The starting design was an antibody Fv modelled against a helical face of an integrase from Actinomycetes, with both its heavy chain (HC) and light chain (LC) making contact. The structures here were predicted, and the changes in binding came from a computational model's assessment of those interfaces, with nothing measured.

Target: MTNHQPDADPDATIARTAVYEYLTARSEHWRQLAIATHDGDRQAIYHAAENRLTRWREQGTLDSWVANDVLEAAKQNAAREHSEALATPVGSAVSEAAVQRVQAIRRWCRAQGYVLSDDVTEGE

Starting Fv: VH: EVKLLESGPGLVQPSQTLSLTCTVSGFSLTDYALSWVRQPPGKGLEWIAAIWWDGIKLYNSALKSRLSINRDTSKSQVFLKMNSLQTEDTAIYFCTRSMSGFRKEYWGPGTMVTVSS VL: DIQMTQSPPSLSASLGDKVTITCQASQDISIYLAWYQQKPGKAPRQLIRYAELLSLGTPSRFSGSGSGRDFSFSISNVASEDIASYYCLQSYLGYTFGAGTKLEIK

Here is the predicted structure of the unmutated complex.
């Protein structure tokens, strides 16, 4: 049995998918880069990325800086989807869906207690 | 709108060098990896090479000694060169955009390259 | 180099069937496997990445599973528009496509 409950919380489903995508993409990138260059420092970066993915898969936990990176990647993706969607008649629905994913991830991160850079100015 | 378009010589002779260009629009090469993939007529897909958004290059190990991938980000172009062509290099050559984990992958329509004397 | 053994090489199905295609890697590739669809005369389209994640625009009747060396791809409720060749791609060490599976409708 997996440790996720997608039916119970749609924000958690969206956020967990985004986290998994982010972490697997980062691990893939650094592994391929380390292989291509045979670089020991890049091998260490790859292993750190893989450890974060493994921790997530096994424990479902992140450091706050990782949660911030996931949110920032989602914002960048939404901006690119918006730009690409403006060229099509159905583009506004696609763009709005991307914004809603960003909002779901932000709400989930707050609920988990991650410290987000978006929230730091509120504590001043 | 995202578009990719391959261009190349069509017909080349054995032992010559293949030069292919992928011209892209609707996105920046500094944000996405681009790959070249080929397909001989009636056969399967073969990944050839990639250039990542940070400029790092990857090559199919079986072809690496004959390949060079480069880009000009200001012209939105990616280039593939393949030396010492043989008839077995006859294929449709595709360029494709991917970004790890986030976006719909885009492909060009492909360009046919025939290696024949 | 990593080899990908894709089965079956061809598959015939009736409309509404569920079909399953498999890929086996020559070594453990974790979850770094994608599935592609290619219709005759067209460029390939990525359907699934990281073994199980649907790419943008992929209908939910497509699914993928697996990790390590053994991976499966399924189409539920096969439709006429699913006539295509299907390929797995590993991205763990370089990039290697499987040999492909041609799906036909009876």
């Amino acid at each position: 049995m997996t440790n996720h409950q997608p039916d119970a919380d749609p924000d958690a489903t969206i956020a967990r998918t985004a986290v998994y995508e982010y972490l697997t993409a980062r691990s893939e990138h650094w592994r391929q880069l380390a292989i291509a260059t045979h670089d020991g420092d890049r091998q260490a970066i790859y292993h750190a990325a893989e450890n974060r993915l493994t921790r997530w898969r096994e424990q479902g936990t992140l450091d706050s800086w990782v949660a911030n990176d996931v949110l920032e990647a989602a914002k960048q993706n939404a901006a690119r989807e918006h730009s690409e969607a403006l060229a099509t008649p159905v583009g506004s629905a696609v763009s709005e869906a991307a914004v809603q994913r960003v909002q779901a991830i932000r709400r989930w991160c707050r609920a988990q207690g991650y410290v987000l850079s978006d929230d730091v100015t509120e504590g001043e | 709108e995202v578009k990719l378009l391959e261009s190349g010589p069509g017909l080349v002779q054995p032992s010559q060098t293949l030069s292919l260009t992928c011209t892209v629009s609707g996105f920046s090469l500094t944000d996405y990896a681009l790959s070249w993939v080929r397909q001989p007529p009636g056969k399967g897909l073969e990944w050839i090479a990639a250039i990542w958004w940070d400029g790092i290059k990857l090559y199919n190990s079986a072809l690496k000694s004959r390949l060079s991938i480069n880009r000009d980000t200001s012209k939105s172009q990616v280039f593939l060169k393949m030396n010492s062509l043989q008839t077995e290099d006859t294929a449709i050559y595709f360029c494709t955009r991917s970004m790890s984990g986030f976006r719909k992958e885009y492909w060009g329509p492909g360009t046919m390259v025939t290696v024949s004397s | 180099d990593i080899q990908m053994t894709q089965s079956p090489p061809s598959l015939s199905a009736s409309l509404g069937d569920k079909v399953t295609i498999t890929c086996q890697a020559s070594q453990d590739i974790s979850i770094y496997l994608a599935w592609y669809q290619q219709k005759p005369g067209k460029a390939p389209r990525q359907l699934i990445r990281y073994a199980e994640l649907l790419s943008l625009g992929t209908p939910s009747r497509f699914s993928g599973s697996g990790s390590g060396r053994d991976f499966s791809f399924s189409i539920s409720n096969v439709a006429s528009e699913d006539i295509a060749s299907y390929y797995c791609l590993q991205s763990y060490l370089g990039y290697t496509f499987g040999a492909g599976t041609k799906l036909e409708i009876k």

Binder residues below carry HC or LC and are numbered sequentially along each chain, not by an antibody scheme. Unprefixed residues are the target's. The LC lay along the helix from Y20 to I35, CDR-H2 covered H29 to A36, and HC F102 reached Y22 and A73. Salt bridges joined LC R49 to E21 and HC R97 to E84.

The first mutant combined LC Y32G and LC L53W. The tyrosine had hydrogen-bonded to S27 and rested on E28, while the leucine touched Y20 and E21. Predicted affinity turned out lower, so the start remained the running best. No reliable pose emerged, and either the missing ring or the bulky tryptophan could have been responsible.

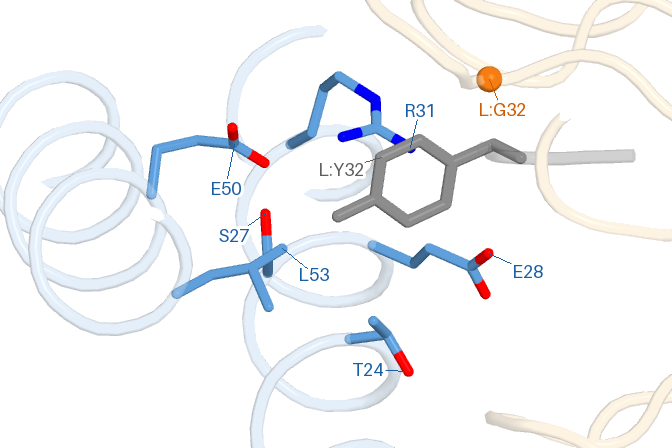
LC Y32G near S27 and E28, with the old side chain gray, the new one orange and target residues blue. In every panel, a dashed line is a polar contact in that particular model; some don't hold up in repeat predictions, and the text doesn't count them.

HC G101H, at a glycine that grazed E21 and A25, came with LC Y32R, at the tyrosine contacting S27 and E28. The expected effect on affinity was detrimental. The model could not place this Fv with confidence. Histidine may have crowded the helix, or flexible arginine may have been a poor substitute for a flat ring.

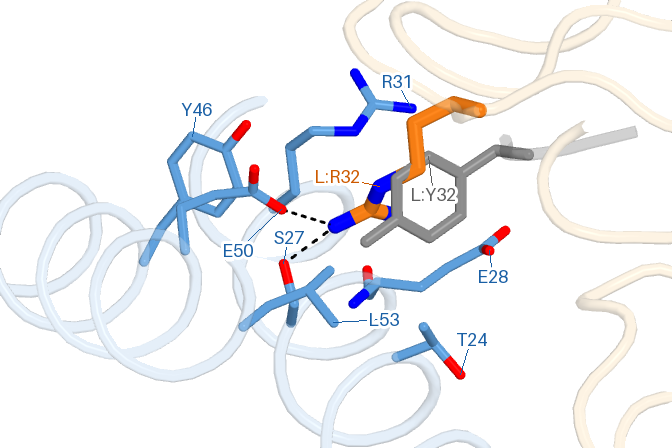
LC Y32R with S27, E28 and R31.

LC Y50F removed the hydroxyl from a ring that lay over T24, A25 and E28 and hydrogen-bonded to E28. It was predicted to be unfavorable for binding and was dropped. The pose was uncertain, so I can only suggest that the hydrogen bond mattered in this background.

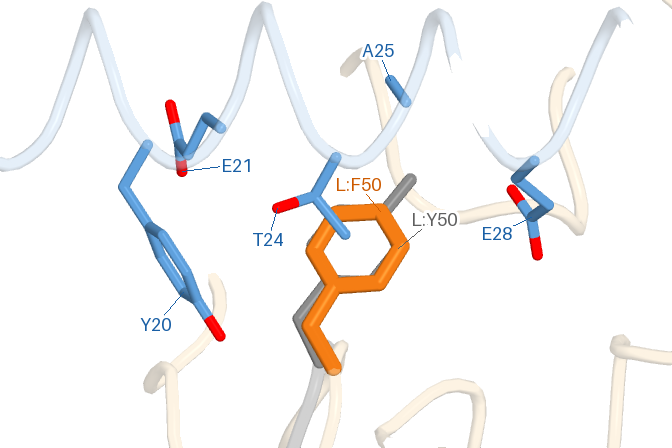
LC Y50F with T24, A25 and E28.

HC W53Y changed a ring lying against H29, and HC R103G removed an arginine that brushed N77. Relative to the running best, the pair seemed to favor the modelled complex, and both were kept. The tyrosine stayed against H29 and added a hydrogen bond to it, while the glycine remained marginal to N77. That bond could explain the gain, but so could a change in CDR-H3 flexibility.

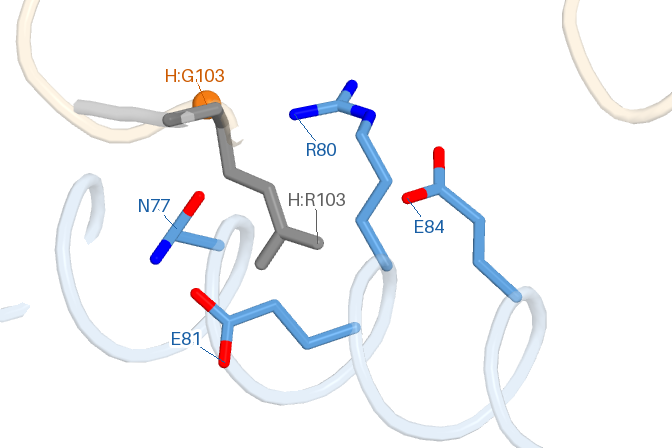
HC R103G with N77, R80, E81 and E84.

LC I31Q and LC Y50H replaced an isoleucine on T24 and the tyrosine spanning T24, A25 and E28. As a result, computed affinity decreased sharply. There was no dependable pose to inspect, but both mutations put more polar groups around T24, which plausibly weakened the packing.

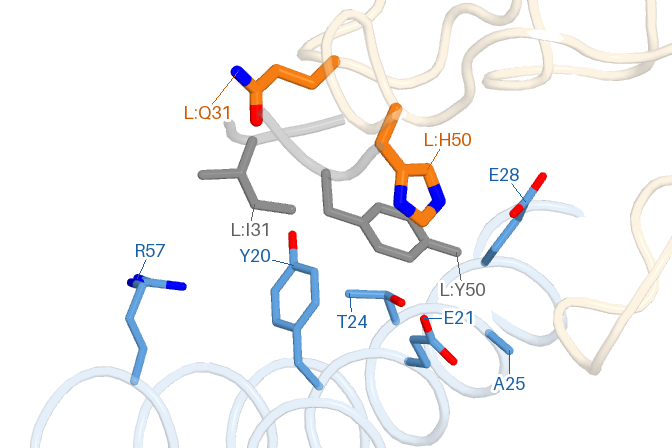
LC Y50H and LC I31Q around T24, A25 and E28.

HC K104A removed a lysine with no consistent target contact. Its partner, LC S91D, changed a serine that hydrogen-bonded to E28 and, through its backbone, to Q32. Incorporating them was predicted to reduce affinity greatly, and the placement became unreliable. A carboxylate beside E28 is the obvious suspect, although the lysine may have had a structural role.

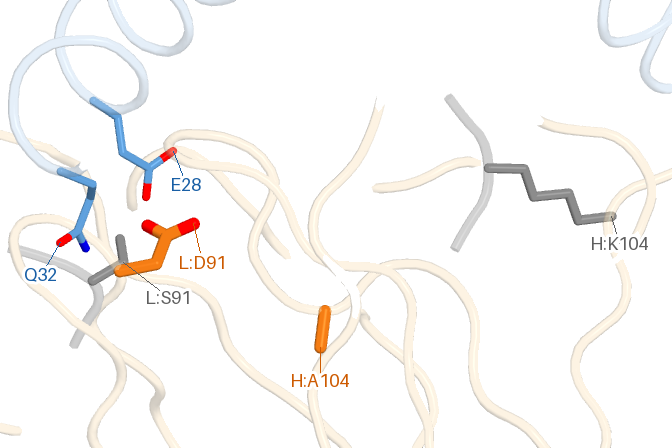
LC S91D and HC K104A, overlaid on the earlier design's pose, with E28 and Q32.

HC I56E put a charge where isoleucine had touched L33 and T37. Predicted affinity came out about unchanged, and the running best stood. The glutamate retained L33 and formed a salt bridge with R42, and HC Y32 gained a hydrogen bond to E84. However, HC W52 lost its packing on Q32 and L33, and HC L58 came off A36. The polar gains probably just offset the lost packing.

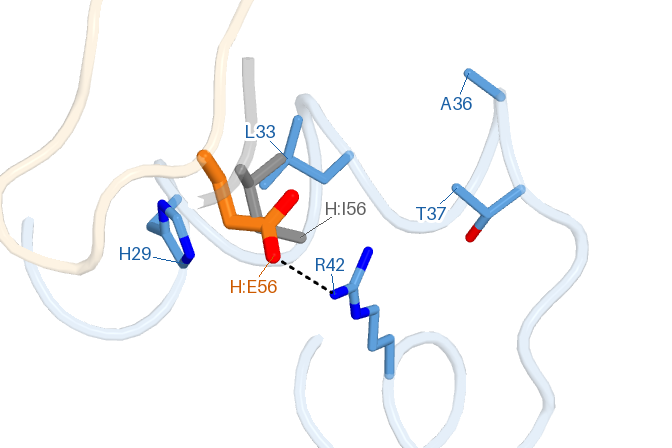
HC I56E with L33, T37 and R42.

HC D54E lengthened an aspartate at the fringe of L33 and R42, while LC L93I reshaped a leucine resting on I35. The computed effect was beneficial, and both were carried forward. The isoleucine still met I35, the glutamate lightly touched H29 and L33, and HC Y32 picked up a hydrogen bond to E84. These modest changes did not reveal which mutation helped.

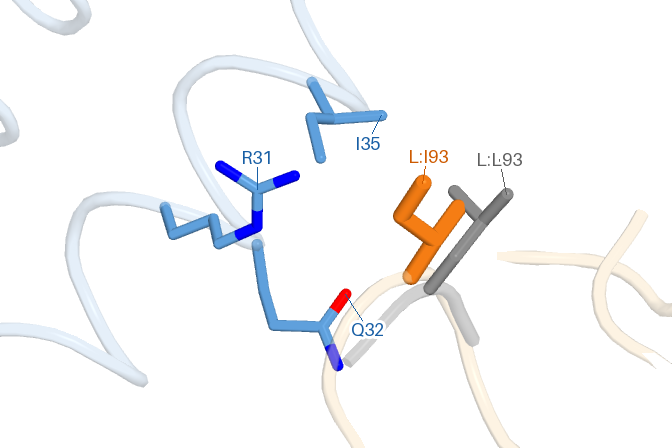
LC L93I with R31, Q32 and I35.

LC S91R and LC Y92E altered neighbors in CDR-L3. The serine had bonded to E28 and Q32, and the tyrosine had lain against R31 and hydrogen-bonded to it. The prediction was strongly unfavorable for binding, with no trustworthy pose. The charges looked complementary to E28 and R31, but arginine may not have fitted the serine's space, and glutamate gave up the ring's packing.

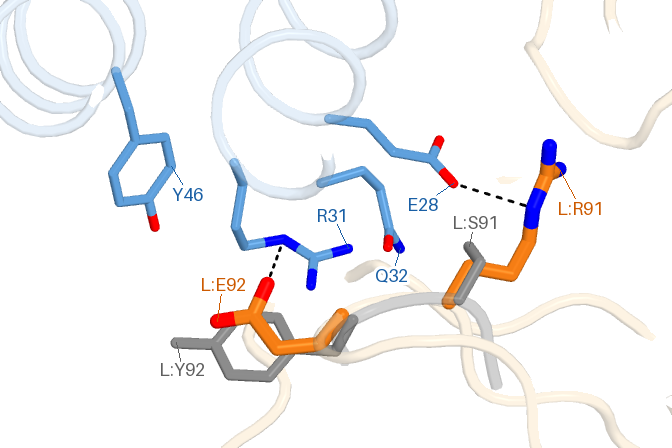
LC Y92E and LC S91R with E28, R31 and Q32.

HC Y32R replaced a tyrosine hydrogen-bonded to R80 and E84. Alongside it, LC Y50P removed the ring that by then covered Y20, T24, A25 and E28. In the model, this mutant disfavored complex formation. The arginine formed a salt bridge with E84 but sat close to the like-charged R80, and proline kept only the backbone hydrogen bond to Y20. New contacts from LC I31 to Y20 and LC L53 to T17 apparently could not compensate.

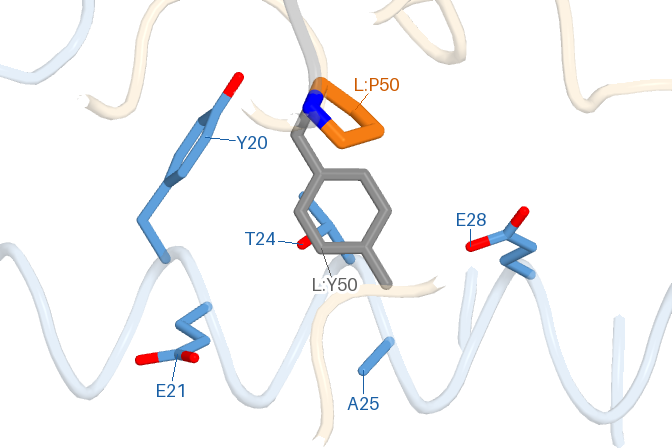
LC Y50P with Y20, T24, A25 and E28.

LC Y32W, made alone, enlarged the ring that sat on T24 and E28 and hydrogen-bonded to S27. Predicted affinity fell steeply, and the model found no convincing pose. Aromatic character was evidently not enough, and the site probably needed tyrosine's particular shape, its hydroxyl or both.

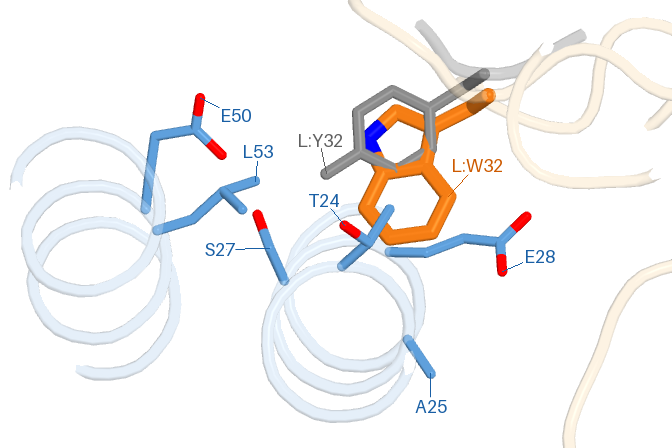
LC Y32W, overlaid on the earlier design's pose, with T24, S27 and E28.

LC Y50F was then tried on the updated running best, where the tyrosine covered Y20, T24, A25 and E28 and still hydrogen-bonded to E28. This time it was predicted to boost affinity, and it was kept. Phenylalanine lost the E28 hydrogen bond but preserved the packing and the backbone bond to Y20, and it added contact with E21. HC F102 also settled against Y22. The intervening mutations may have steadied the pose enough to make the hydroxyl dispensable, though the contacts did not establish why the result reversed.

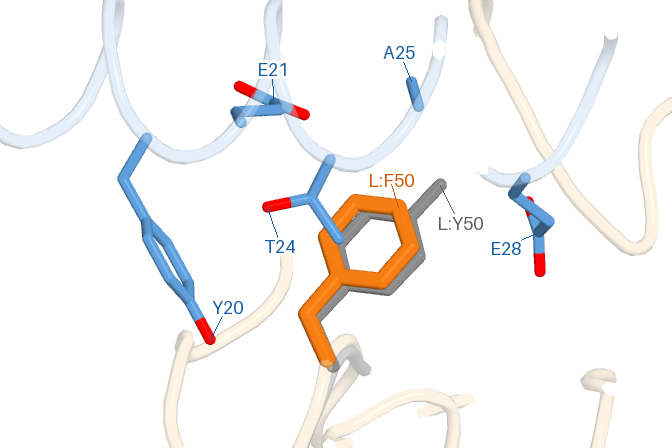
LC Y50F with Y20, E21, T24, A25 and E28.

HC Y106I changed a residue that only skimmed E84. With it came LC Y32Q, at the tyrosine that lay on T24 and E28 and now bonded to both S27 and E50. Computed affinity turned out much lower, and the pose was unresolved. Glutamine can hydrogen-bond but lacks the ring's rigid surface, a likely problem even if the HC mutation also contributed.

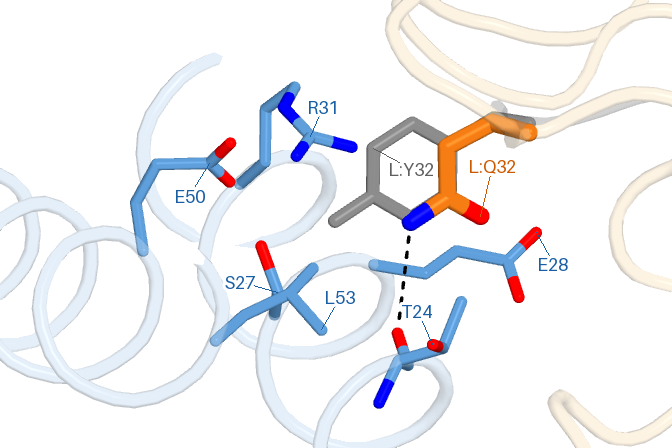
LC Y32Q with T24, S27, E28 and E50.

LC I31V shortened the isoleucine on T24, and LC E52S replaced a glutamate at the edge of Y20. The expected effect was beneficial, so this became the running best. Valine only brushed Y20, T24 and R57, serine stayed peripheral to Y20, and LC L53 lost its Y20 packing. The contacts did not explain the gain, although removing a negative charge near an acidic helix might have helped.

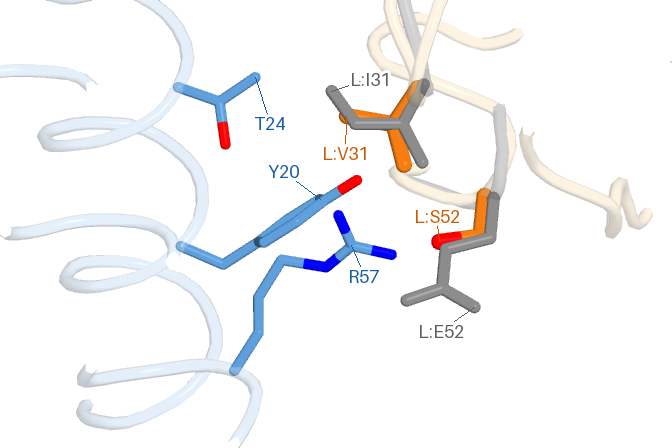
LC I31V and LC E52S with Y20, T24 and R57.

HC G101D added a side chain near E21 and A25, while LC F50Y restored the hydroxyl to the ring spanning Y20 to E28. The pair was predicted to be unfavorable for binding. The aspartate formed a salt bridge with R26 and touched H29. The tyrosine regained its E28 hydrogen bond but lost E21, and LC S91 no longer packed against E28. Those losses, or the cost of desolvating the aspartate, may have outweighed the new bonds.

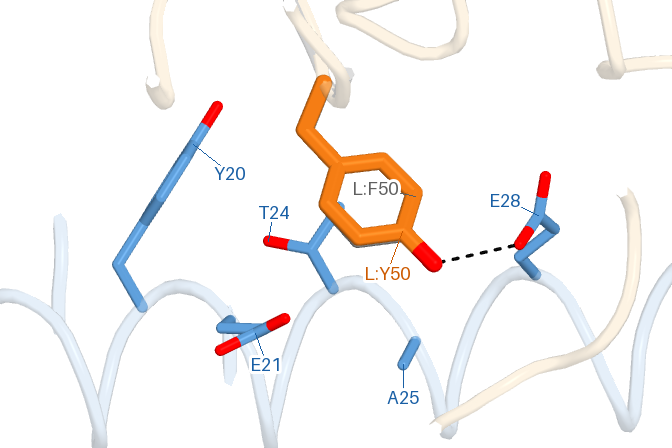
LC F50Y with Y20, E21, T24, A25 and E28.

HC L58I changed a leucine on Q32 and A36, and LC Y32L replaced the tyrosine contacting T24, S27, E28 and E50. Relative to the running best, they strongly disfavored the modelled complex, leaving no credible pose. Leucine could not supply the bonds to S27 and E50, though the HC mutation's share could not be separated.

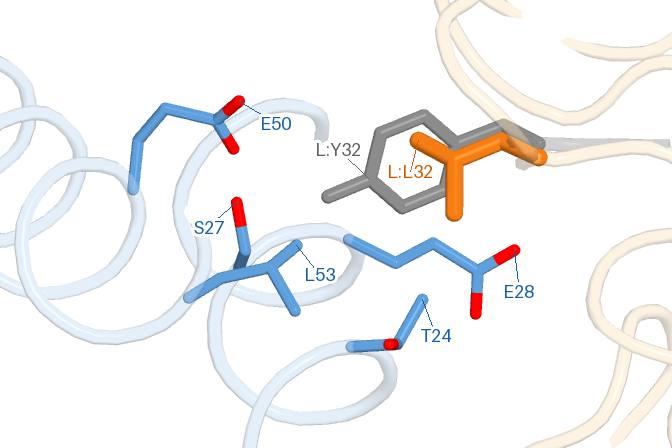
LC Y32L, overlaid on the earlier design's pose, with T24, S27, E28 and E50.

HC M99R and LC S55D introduced charges at positions with no persistent target contact. Predicted affinity held about level, and neither was kept. The arginine just reached E21, the aspartate made no steady contact, and HC F102 gained contacts with A18, A74 and R101. The new charges were probably too peripheral to matter.

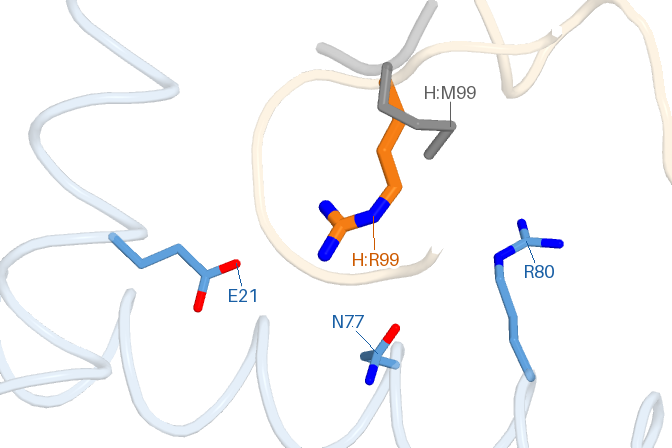
HC M99R with E21, N77 and R80.

The best design overall carried HC W53Y, D54E and R103G with LC I31V, Y50F, E52S and L93I. It was predicted to bind far better than the start, with a confidently modelled interface in which HC E54 also hydrogen-bonded to H29.

Final Fv: VH: EVKLLESGPGLVQPSQTLSLTCTVSGFSLTDYALSWVRQPPGKGLEWIAAIWYEGIKLYNSALKSRLSINRDTSKSQVFLKMNSLQTEDTAIYFCTRSMSGFGKEYWGPGTMVTVSS VL: DIQMTQSPPSLSASLGDKVTITCQASQDISVYLAWYQQKPGKAPRQLIRFASLLSLGTPSRFSGSGSGRDFSFSISNVASEDIASYYCLQSYIGYTFGAGTKLEIK

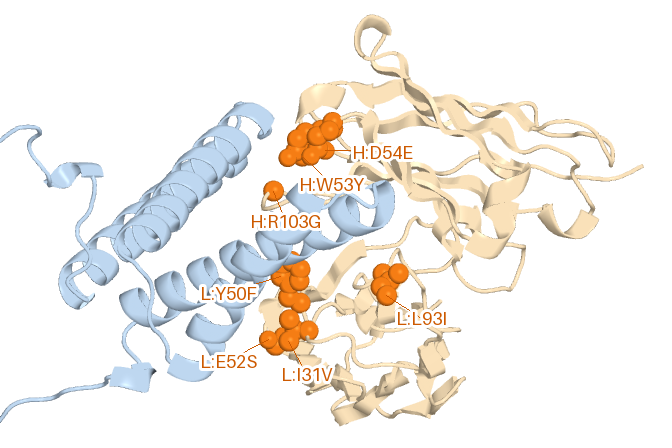
The final complex, with the target pale blue, the binder pale orange and side chains that differ from the start as orange spheres.

Taken together, the predictions favored aromatic rings laid along the target helix. LC 32 preferred tyrosine, packed on T24 and E28 and bonded to S27 and E50. Every mutant that replaced it fared worse, though only tryptophan was tested alone. LC 50 suited a six-membered aromatic ring across Y20 to E28, with phenylalanine favored only in the later background. Small, polar LC S91 at E28 and aromatic LC Y92 at R31 were best left in place.

On the other chain, the favored design had HC Y53 and HC E54 bonding to H29, with hydrophobic HC W52, HC I56 and HC L58 covering H29 to T37. HC Y32 served R80 and E84, and the salt bridges from HC R97 to E84 and LC R49 to E21 persisted. The predictions argued against charges at LC 91 and LC 92, against removing the central rings, and against trading packing for a salt bridge, since no mutant that added one came out ahead.